Interviewer: The target is a bacterial DinB family protein, and the binder is a nanobody.

Target sequence: DKWSIHQILIHVTDSEILSTHRLRKVLAEEEPLLLSFNQEAWVDHLGYERLDREQHMLLFQMLRASMLPLLENLTSAQLDRVGQYPDGARFTFKELLEYRVQHVRDHLAQIARVKQAFREDKV

Starting nanobody: QVQLQESGGGLVQPGGSLRLSCAASGDKPVFIEKGWYRQSPGKQRELVATIGLDGDINHVYSVKGRFTISRENAKNAWYLQMNSLKPEDTGVYYCHARPIGGEESWGQGTQVTVSS

A model of the two together, with the target as the first chain:
């Protein structure tokens, strides 16, 4: 039930790929259909344990950097642009961006918990 | 304040199915995570499944392949489809939601009992 730190880092990068795609679609297209994400399937079937952690961390950084110019001059109208998921859920660009920030924070907290549990087992 | 209300619990035989529903009402913020937890007698509340704002789904290992979380944002509702139920699935099931910047919310719980 619990992911390793390696798996968490790969997942955060894969989630960033999807988030970058969604945010760009919302800015560029009228009410676009956004991709759903099944994180369990990606972790279970993409061979995460064989993927290069440092390569993925670099990819994460580059994806974040690529978004900066798009974020620096957002108007109120752009923040209010909406995307739609297949299940009918609708969210603004602002909401999608805020979620992306919180998602990374949640996984950083998850990493801290895994590190603490490891230290307690060694005591 | 948001209120969460579960429904759909009950008594079912092993191998049976139930569908739990959670309805949100009141002042509904944007939720970054919606979920289901359960509490078996004498045990702590444990995670069953979550769905994030972006559709990111997670199920605890013991229910993978048997339970499916889903949502219906137009109705401010989310669901847990429970198939192939086992006696160890017995417990009180709580819906849960976490907003962007705010306190998480819990339903009052619905009893699920799996027995002959």

Where is the site?

Designer: It spans target helices carrying Arg22, Gln39, Glu40 and the stretch from Glu95 to Asp106, plus strand residues such as Tyr85 and Phe91 and nearby loops. Numbering runs sequentially along each chain, not by an antibody scheme. All structures and binding effects here are computed, not measured.

Interviewer: The first step pairs p.Asp56Ser in the binder's CDR2 with p.Ile100Leu in CDR3. What happens?

Designer: The pair is predicted to improve binding and becomes the running best. Ser56 keeps the aspartate's contact with target Gln39 but leaves Phe37, while Leu100 stays against target Glu98 and also reaches Glu95. Binder Asp54 gains contact with target Tyr85. Neither mutation can be credited alone.

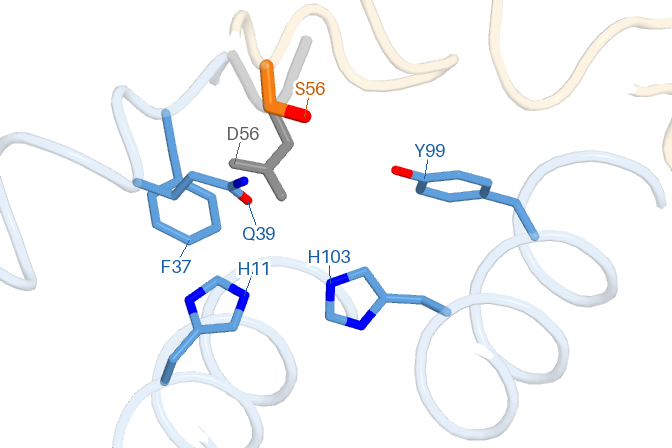
The p.Asp56Ser mutation, with the old side chain gray, the new one orange, and target residues including Phe37 and Gln39 blue. Here and below, any dashes link polar atoms that lie close in one sampled model; the text goes by what most predictions agree on, which may be fewer bonds.

Interviewer: What about p.Val30Ile in CDR1 with p.Asp54Glu in CDR2?

Designer: That ranks far worse than the running best. Val30 normally lies against target Phe91 and Glu95, while Asp54 forms a salt bridge with target Arg22 and a hydrogen bond to Tyr99. The variant cannot be placed reliably, so its contacts are unknown.

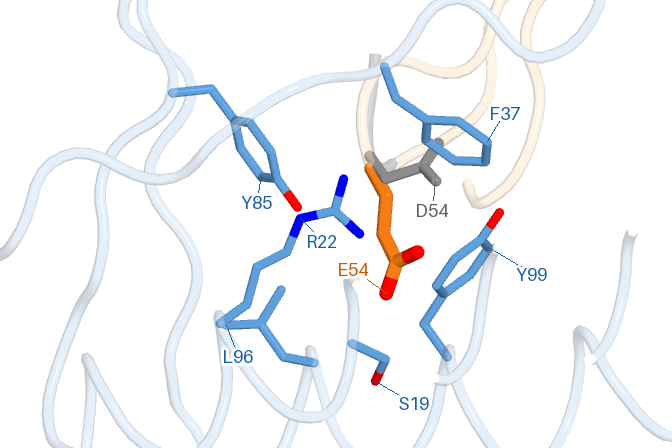
The p.Asp54Glu mutation with target Arg22, Tyr85 and Tyr99.

Interviewer: And p.Asn58Gln in CDR2?

Designer: The ranking is essentially unchanged, so Asn58 stays. Either amide only grazes target Gln39 and Glu40, which may be why length matters little. Binder Leu100 loses contact with target Glu95 at no evident cost.

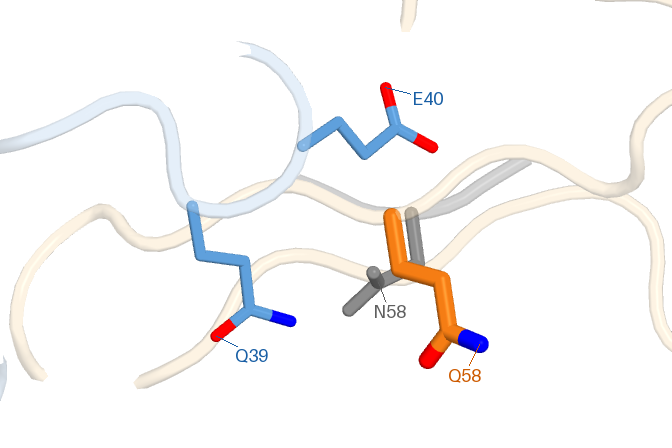
The p.Asn58Gln mutation with target Gln39 and Glu40.

Interviewer: How do p.Ser56Arg and p.His59Met, both in CDR2, fare?

Designer: They rank worse and are dropped. Where serine rests against target Gln39, arginine hydrogen-bonds to Gln39, Tyr99 and His103. Binder position 59 hardly meets target Glu40 before or after. These contacts don't explain the decline.

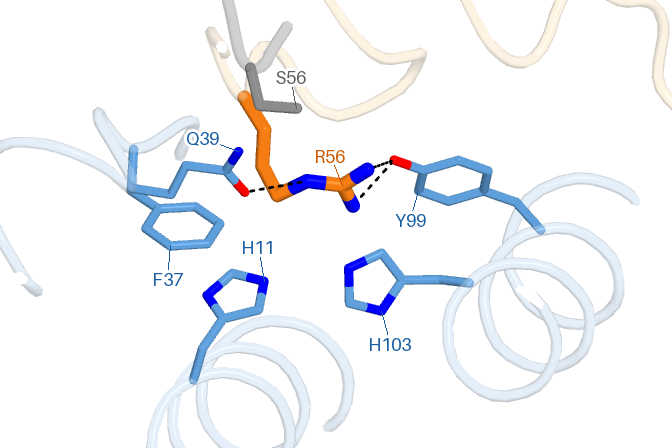
The p.Ser56Arg mutation with target Gln39, Tyr99 and His103.

Interviewer: What does p.Asp54Glu do alone?

Designer: It is predicted to impair binding. Glutamate still touches target Arg22, Tyr85 and Tyr99, but the salt bridge and hydrogen bond disappear. Since the charge is the same, the extra methylene probably carries the carboxylate out of position.

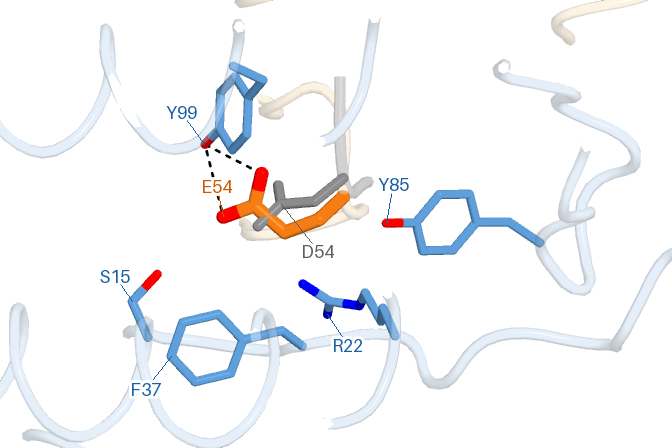
The p.Asp54Glu mutation with target Arg22, Phe37, Tyr85 and Tyr99.

Interviewer: And p.Leu100Phe?

Designer: This step ranks worse. Leucine lies along target Glu95 and Glu98, whereas the ring meets Glu98 and Tyr99. A flexible aliphatic chain may fit the glutamates' carbon stems better than a rigid ring.

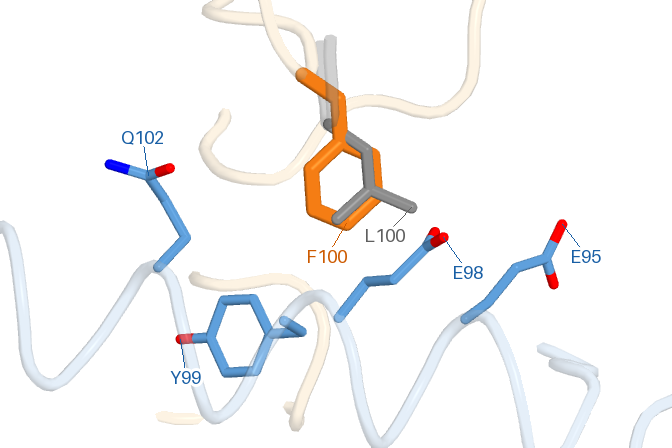
The p.Leu100Phe mutation with target Glu95, Glu98 and Tyr99.

Interviewer: What comes of p.Leu53Lys with p.Ser56Phe in CDR2?

Designer: Predicted binding is greatly impaired, and no dependable pose emerges. Leu53 sits against target Phe91 and Tyr99, an aromatic patch where burying a charge could be costly. Phenylalanine might also crowd target Gln39, but the effects cannot be separated.

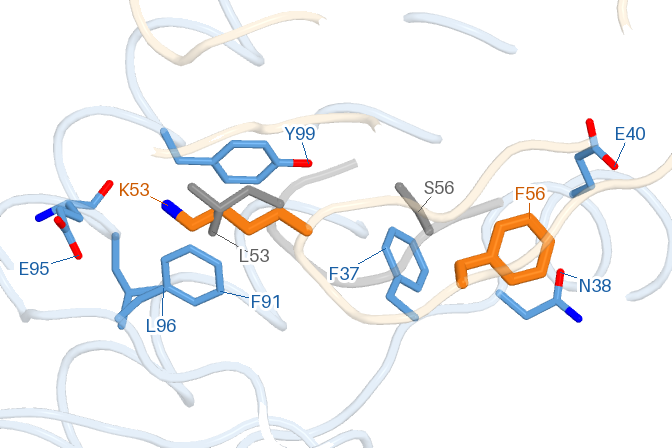
The p.Leu53Lys and p.Ser56Phe mutations with target Phe37, Phe91 and Tyr99.

Interviewer: In the same loop, how about p.Gly52Arg with p.Leu53Asn?

Designer: They rank far worse. Glycine only skims target Tyr99, while arginine hydrogen-bonds to it and forms a salt bridge with Asp106. Asn53 still meets target Phe91 and Tyr99, and binder Leu100 loses target Glu95. A polar amide on the aromatic patch, or arginine's bulk, may outweigh the new bonds.

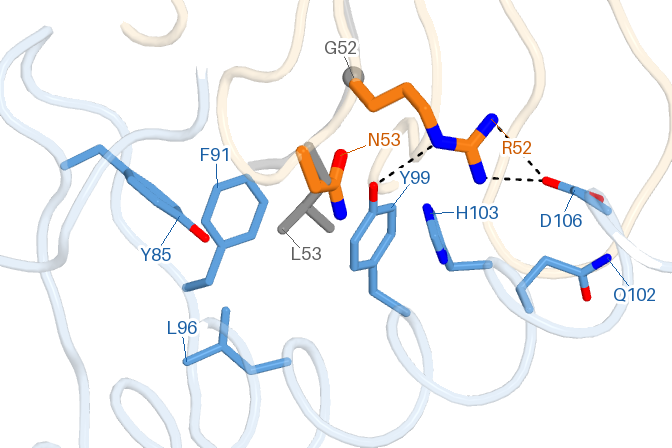
The p.Gly52Arg and p.Leu53Asn mutations with target Phe91, Tyr99 and Asp106.

Interviewer: What about p.Val30Ile with p.Leu100Thr?

Designer: The combination is predicted to impair binding. Ile30 keeps target Glu95 but loses Phe91, and the shorter Thr100 leaves target Glu95, merely brushing Glu98 and Gln102. Thinner packing at either position could be responsible.

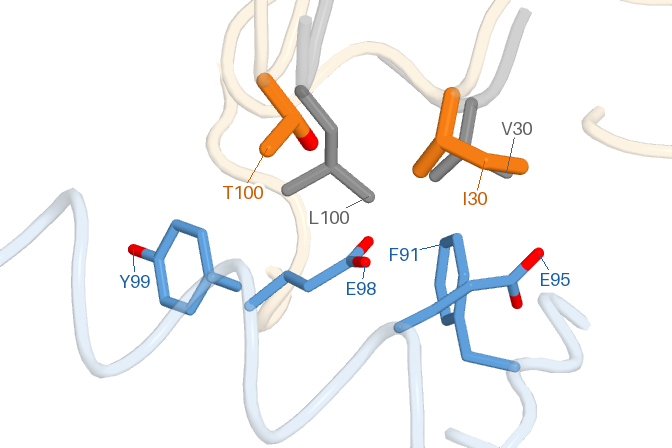
The p.Val30Ile and p.Leu100Thr mutations with target Phe91, Glu95 and Glu98.

Interviewer: And p.Arg98Lys with p.Leu100Gly in CDR3?

Designer: That design ranks far worse. Lysine preserves arginine's salt bridge to target Asp106, but glycine gives up leucine's contacts with Glu95 and Glu98 and scarcely reaches Gln102. Lost packing and a looser loop are plausible causes, though lysine may contribute.

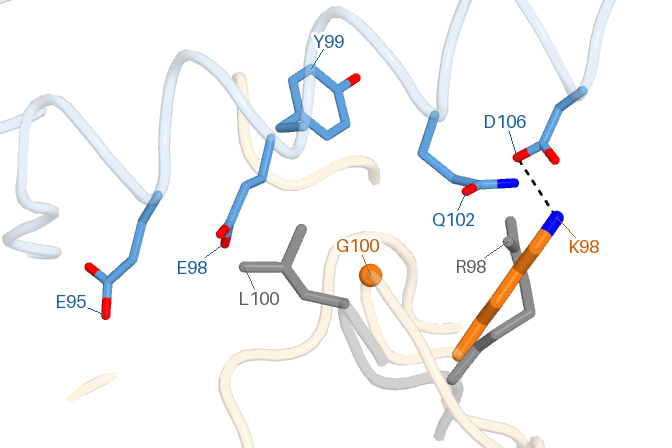
The p.Arg98Lys and p.Leu100Gly mutations with target Glu95, Glu98 and Asp106.

Interviewer: How does p.Leu53Ile with p.Asp54Lys compare?

Designer: It is predicted to impair binding severely. There is no trustworthy pose to inspect, but lysine puts a positive charge where aspartate pairs with target Arg22, so repulsion is a reasonable guess. Isoleucine's effect on the aromatic patch remains unknown.

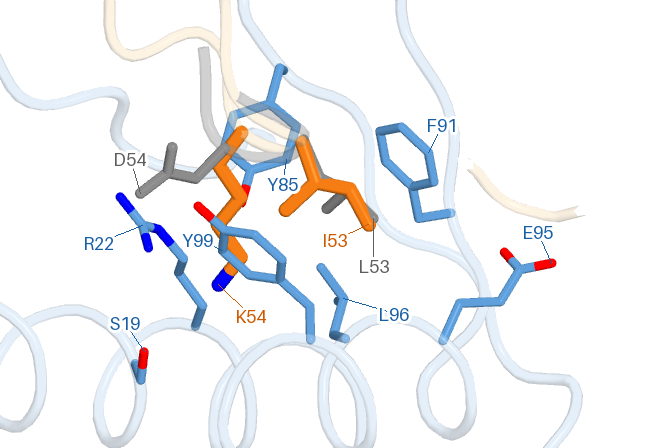
The p.Leu53Ile and p.Asp54Lys variant laid onto the earlier design's pose, with target Arg22, Phe91 and Tyr99.

Interviewer: What follows from p.Asp54Trp with p.Leu100Phe?

Designer: The variant ranks far worse, and its placement is uncertain. Phe100 is already unfavorable alone, and tryptophan brings a large ring with no negative charge for target Arg22, which probably adds to the cost.

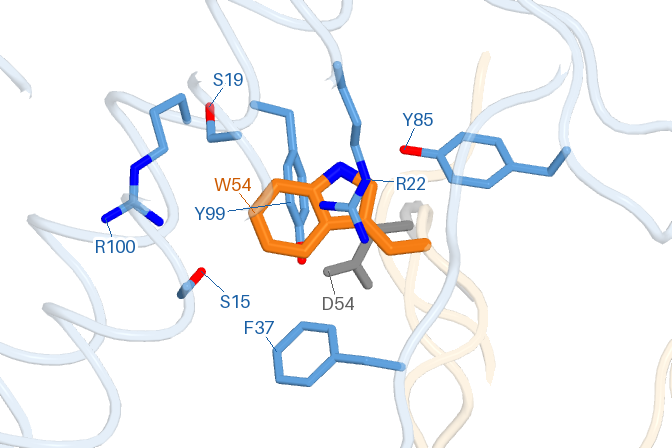
The p.Asp54Trp mutation with target Arg22, Tyr85 and Tyr99.

Interviewer: And p.Leu53Met with p.Asn58Tyr?

Designer: They rank about level with the running best and aren't carried forward. Methionine retains target Phe91 and Tyr99 and adds Glu95 and Leu96. Tyr58 stays peripheral, skimming target Trp3, Gln39 and Glu40. Binder position 53 seems to tolerate another hydrophobic chain, at least in this pairing.

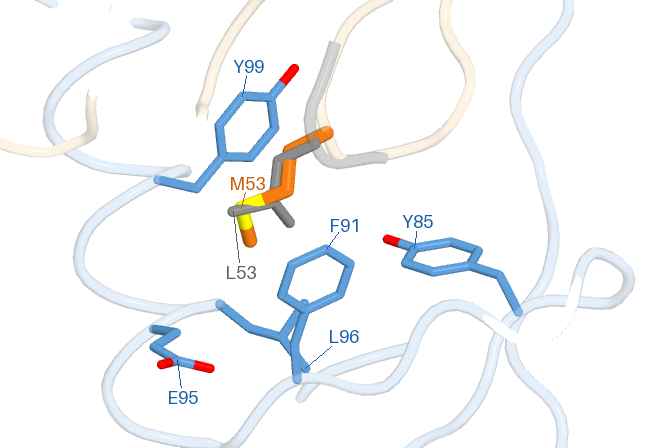
The p.Leu53Met mutation with target Phe91, Glu95, Leu96 and Tyr99.

Interviewer: What does p.Gly52Glu do?

Designer: It is predicted to improve binding, and joins Ser56 and Leu100 in the running best. Glutamate lies against target Tyr99 and hydrogen-bonds to it, apparently filling space glycine leaves empty. Binder Ser56 also gains hydrogen bonds to target Gln39 and the Phe37 backbone, although Leu100 slips off target Glu95. The benefit may be partly direct and partly a better-seated loop.

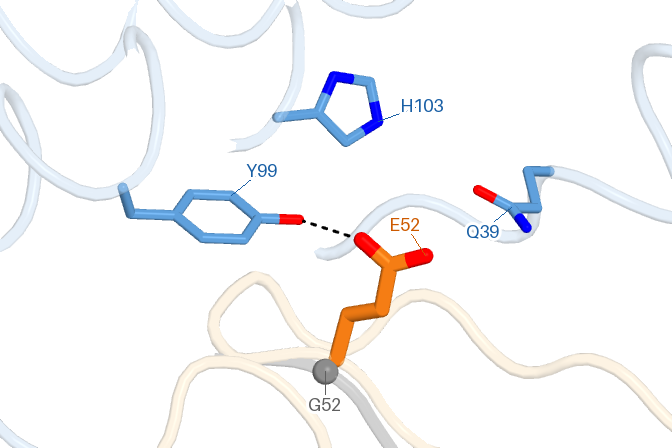
The p.Gly52Glu mutation with target Gln39, Tyr99 and His103.

Interviewer: On that background, what about p.Asp54Gln?

Designer: It ranks far worse. The neutral amide hydrogen-bonds to target Arg22 in place of the salt bridge. It still touches Tyr99, but loses the hydrogen bond there and the Tyr85 contact. Binder Ile32 also leaves target Gln102. Together with the glutamate result at position 54, this suggests that both charge and length matter.

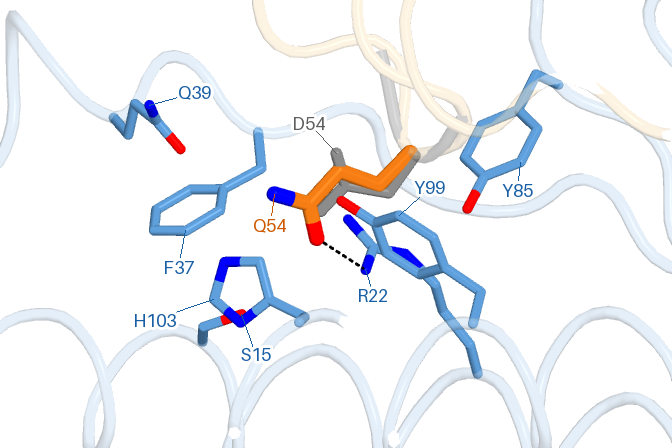
The p.Asp54Gln mutation with target Arg22, Tyr85 and Tyr99.

Interviewer: How do p.Val30Ile and p.Leu100Glu fare together?

Designer: They are predicted to impair binding sharply, leaving no reliable pose. Glutamate could be repelled by target Glu98, where leucine rests. However, Ile30 also appears in other unfavorable pairs and never alone, so its share is unresolved.

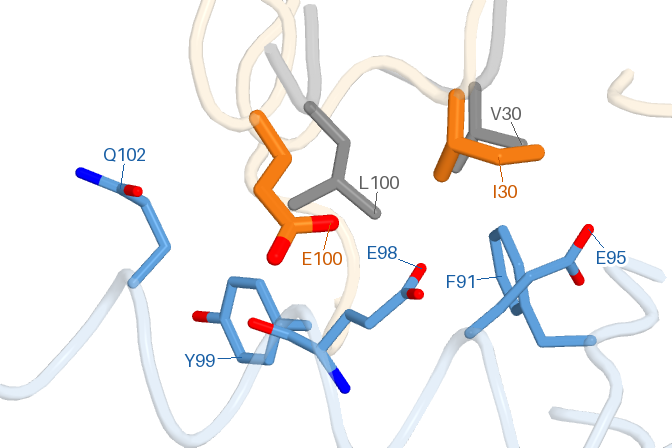
The p.Val30Ile and p.Leu100Glu mutations with target Phe91, Glu95 and Glu98.

Interviewer: And p.Ile32Phe in CDR1 with p.Ile57Thr in CDR2?

Designer: This step ranks better and becomes the running best. Phe32 keeps isoleucine's contacts with target Tyr99 and Gln102 and extends along the helix to His103 and Asp106. Binder position 57 stays marginal near target Gln39 and Glu40. Binder Leu100 gains target Glu95 and Tyr99, while binder Asn58 loses a hydrogen bond to Gln39. The ring's broader coverage is a plausible explanation, but neither mutation is isolated.

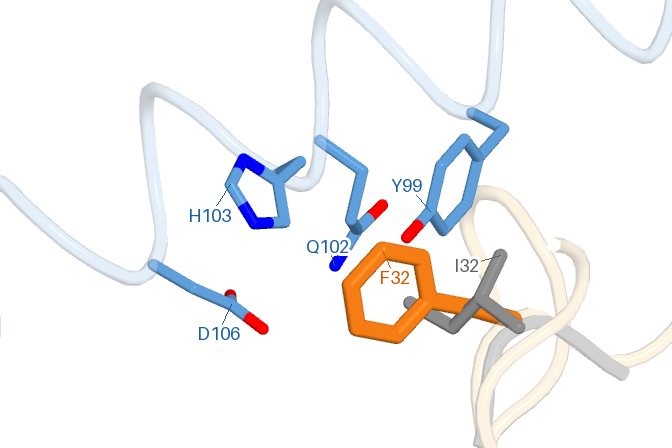
The p.Ile32Phe mutation with target Tyr99, Gln102, His103 and Asp106.

Interviewer: Which design is best overall?

Designer: The one carrying p.Ile32Phe, p.Gly52Glu, p.Asp56Ser, p.Ile57Thr and p.Ile100Leu. It ranks far better than the start, and its interface is predicted with confidence.

Final nanobody: QVQLQESGGGLVQPGGSLRLSCAASGDKPVFFEKGWYRQSPGKQRELVATIELDGSTNHVYSVKGRFTISRENAKNAWYLQMNSLKPEDTGVYYCHARPLGGEESWGQGTQVTVSS

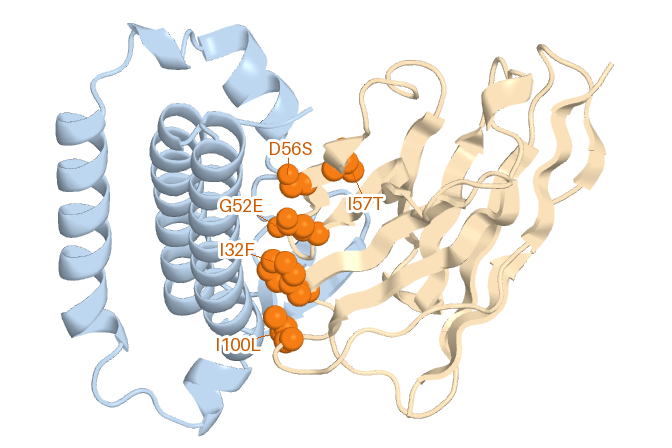
The final complex, with the target pale blue, the binder pale orange, and side chains that differ from the start as orange spheres.

Interviewer: So what does this target want from a binder?

Designer: The predictions favor surrounding target Tyr99 with both packing and hydrogen bonds. The clearest preferences come from single mutations in the binder. Position 54 favors aspartate, a short acid that pairs with target Arg22 while bonding to Tyr99. Position 52 favors glutamate over glycine, and position 100 favors leucine over phenylalanine against the target helix.

Paired mutations give more tentative support to an aromatic ring at binder position 32, leucine or methionine at 53, a small polar residue at 56, and keeping valine at 30. Around this core, the model has salt bridges from binder Arg98 to target Asp106, framework Lys64 to target Glu40 and Asp44, and framework Arg71 to target Asp87, though their importance is not separately tested. Binder position 58 appears permissive.

The predictions disfavor lengthening, neutralizing or reversing the charge of Asp54. Designs with polar or charged residues at 53, bulky ones at 56, or small or acidic ones at 100 also rank worse, always alongside another mutation. Extra bonds alone don't ensure a better ranking: the favored side chains appear to match their patch of the target in size as well as chemistry.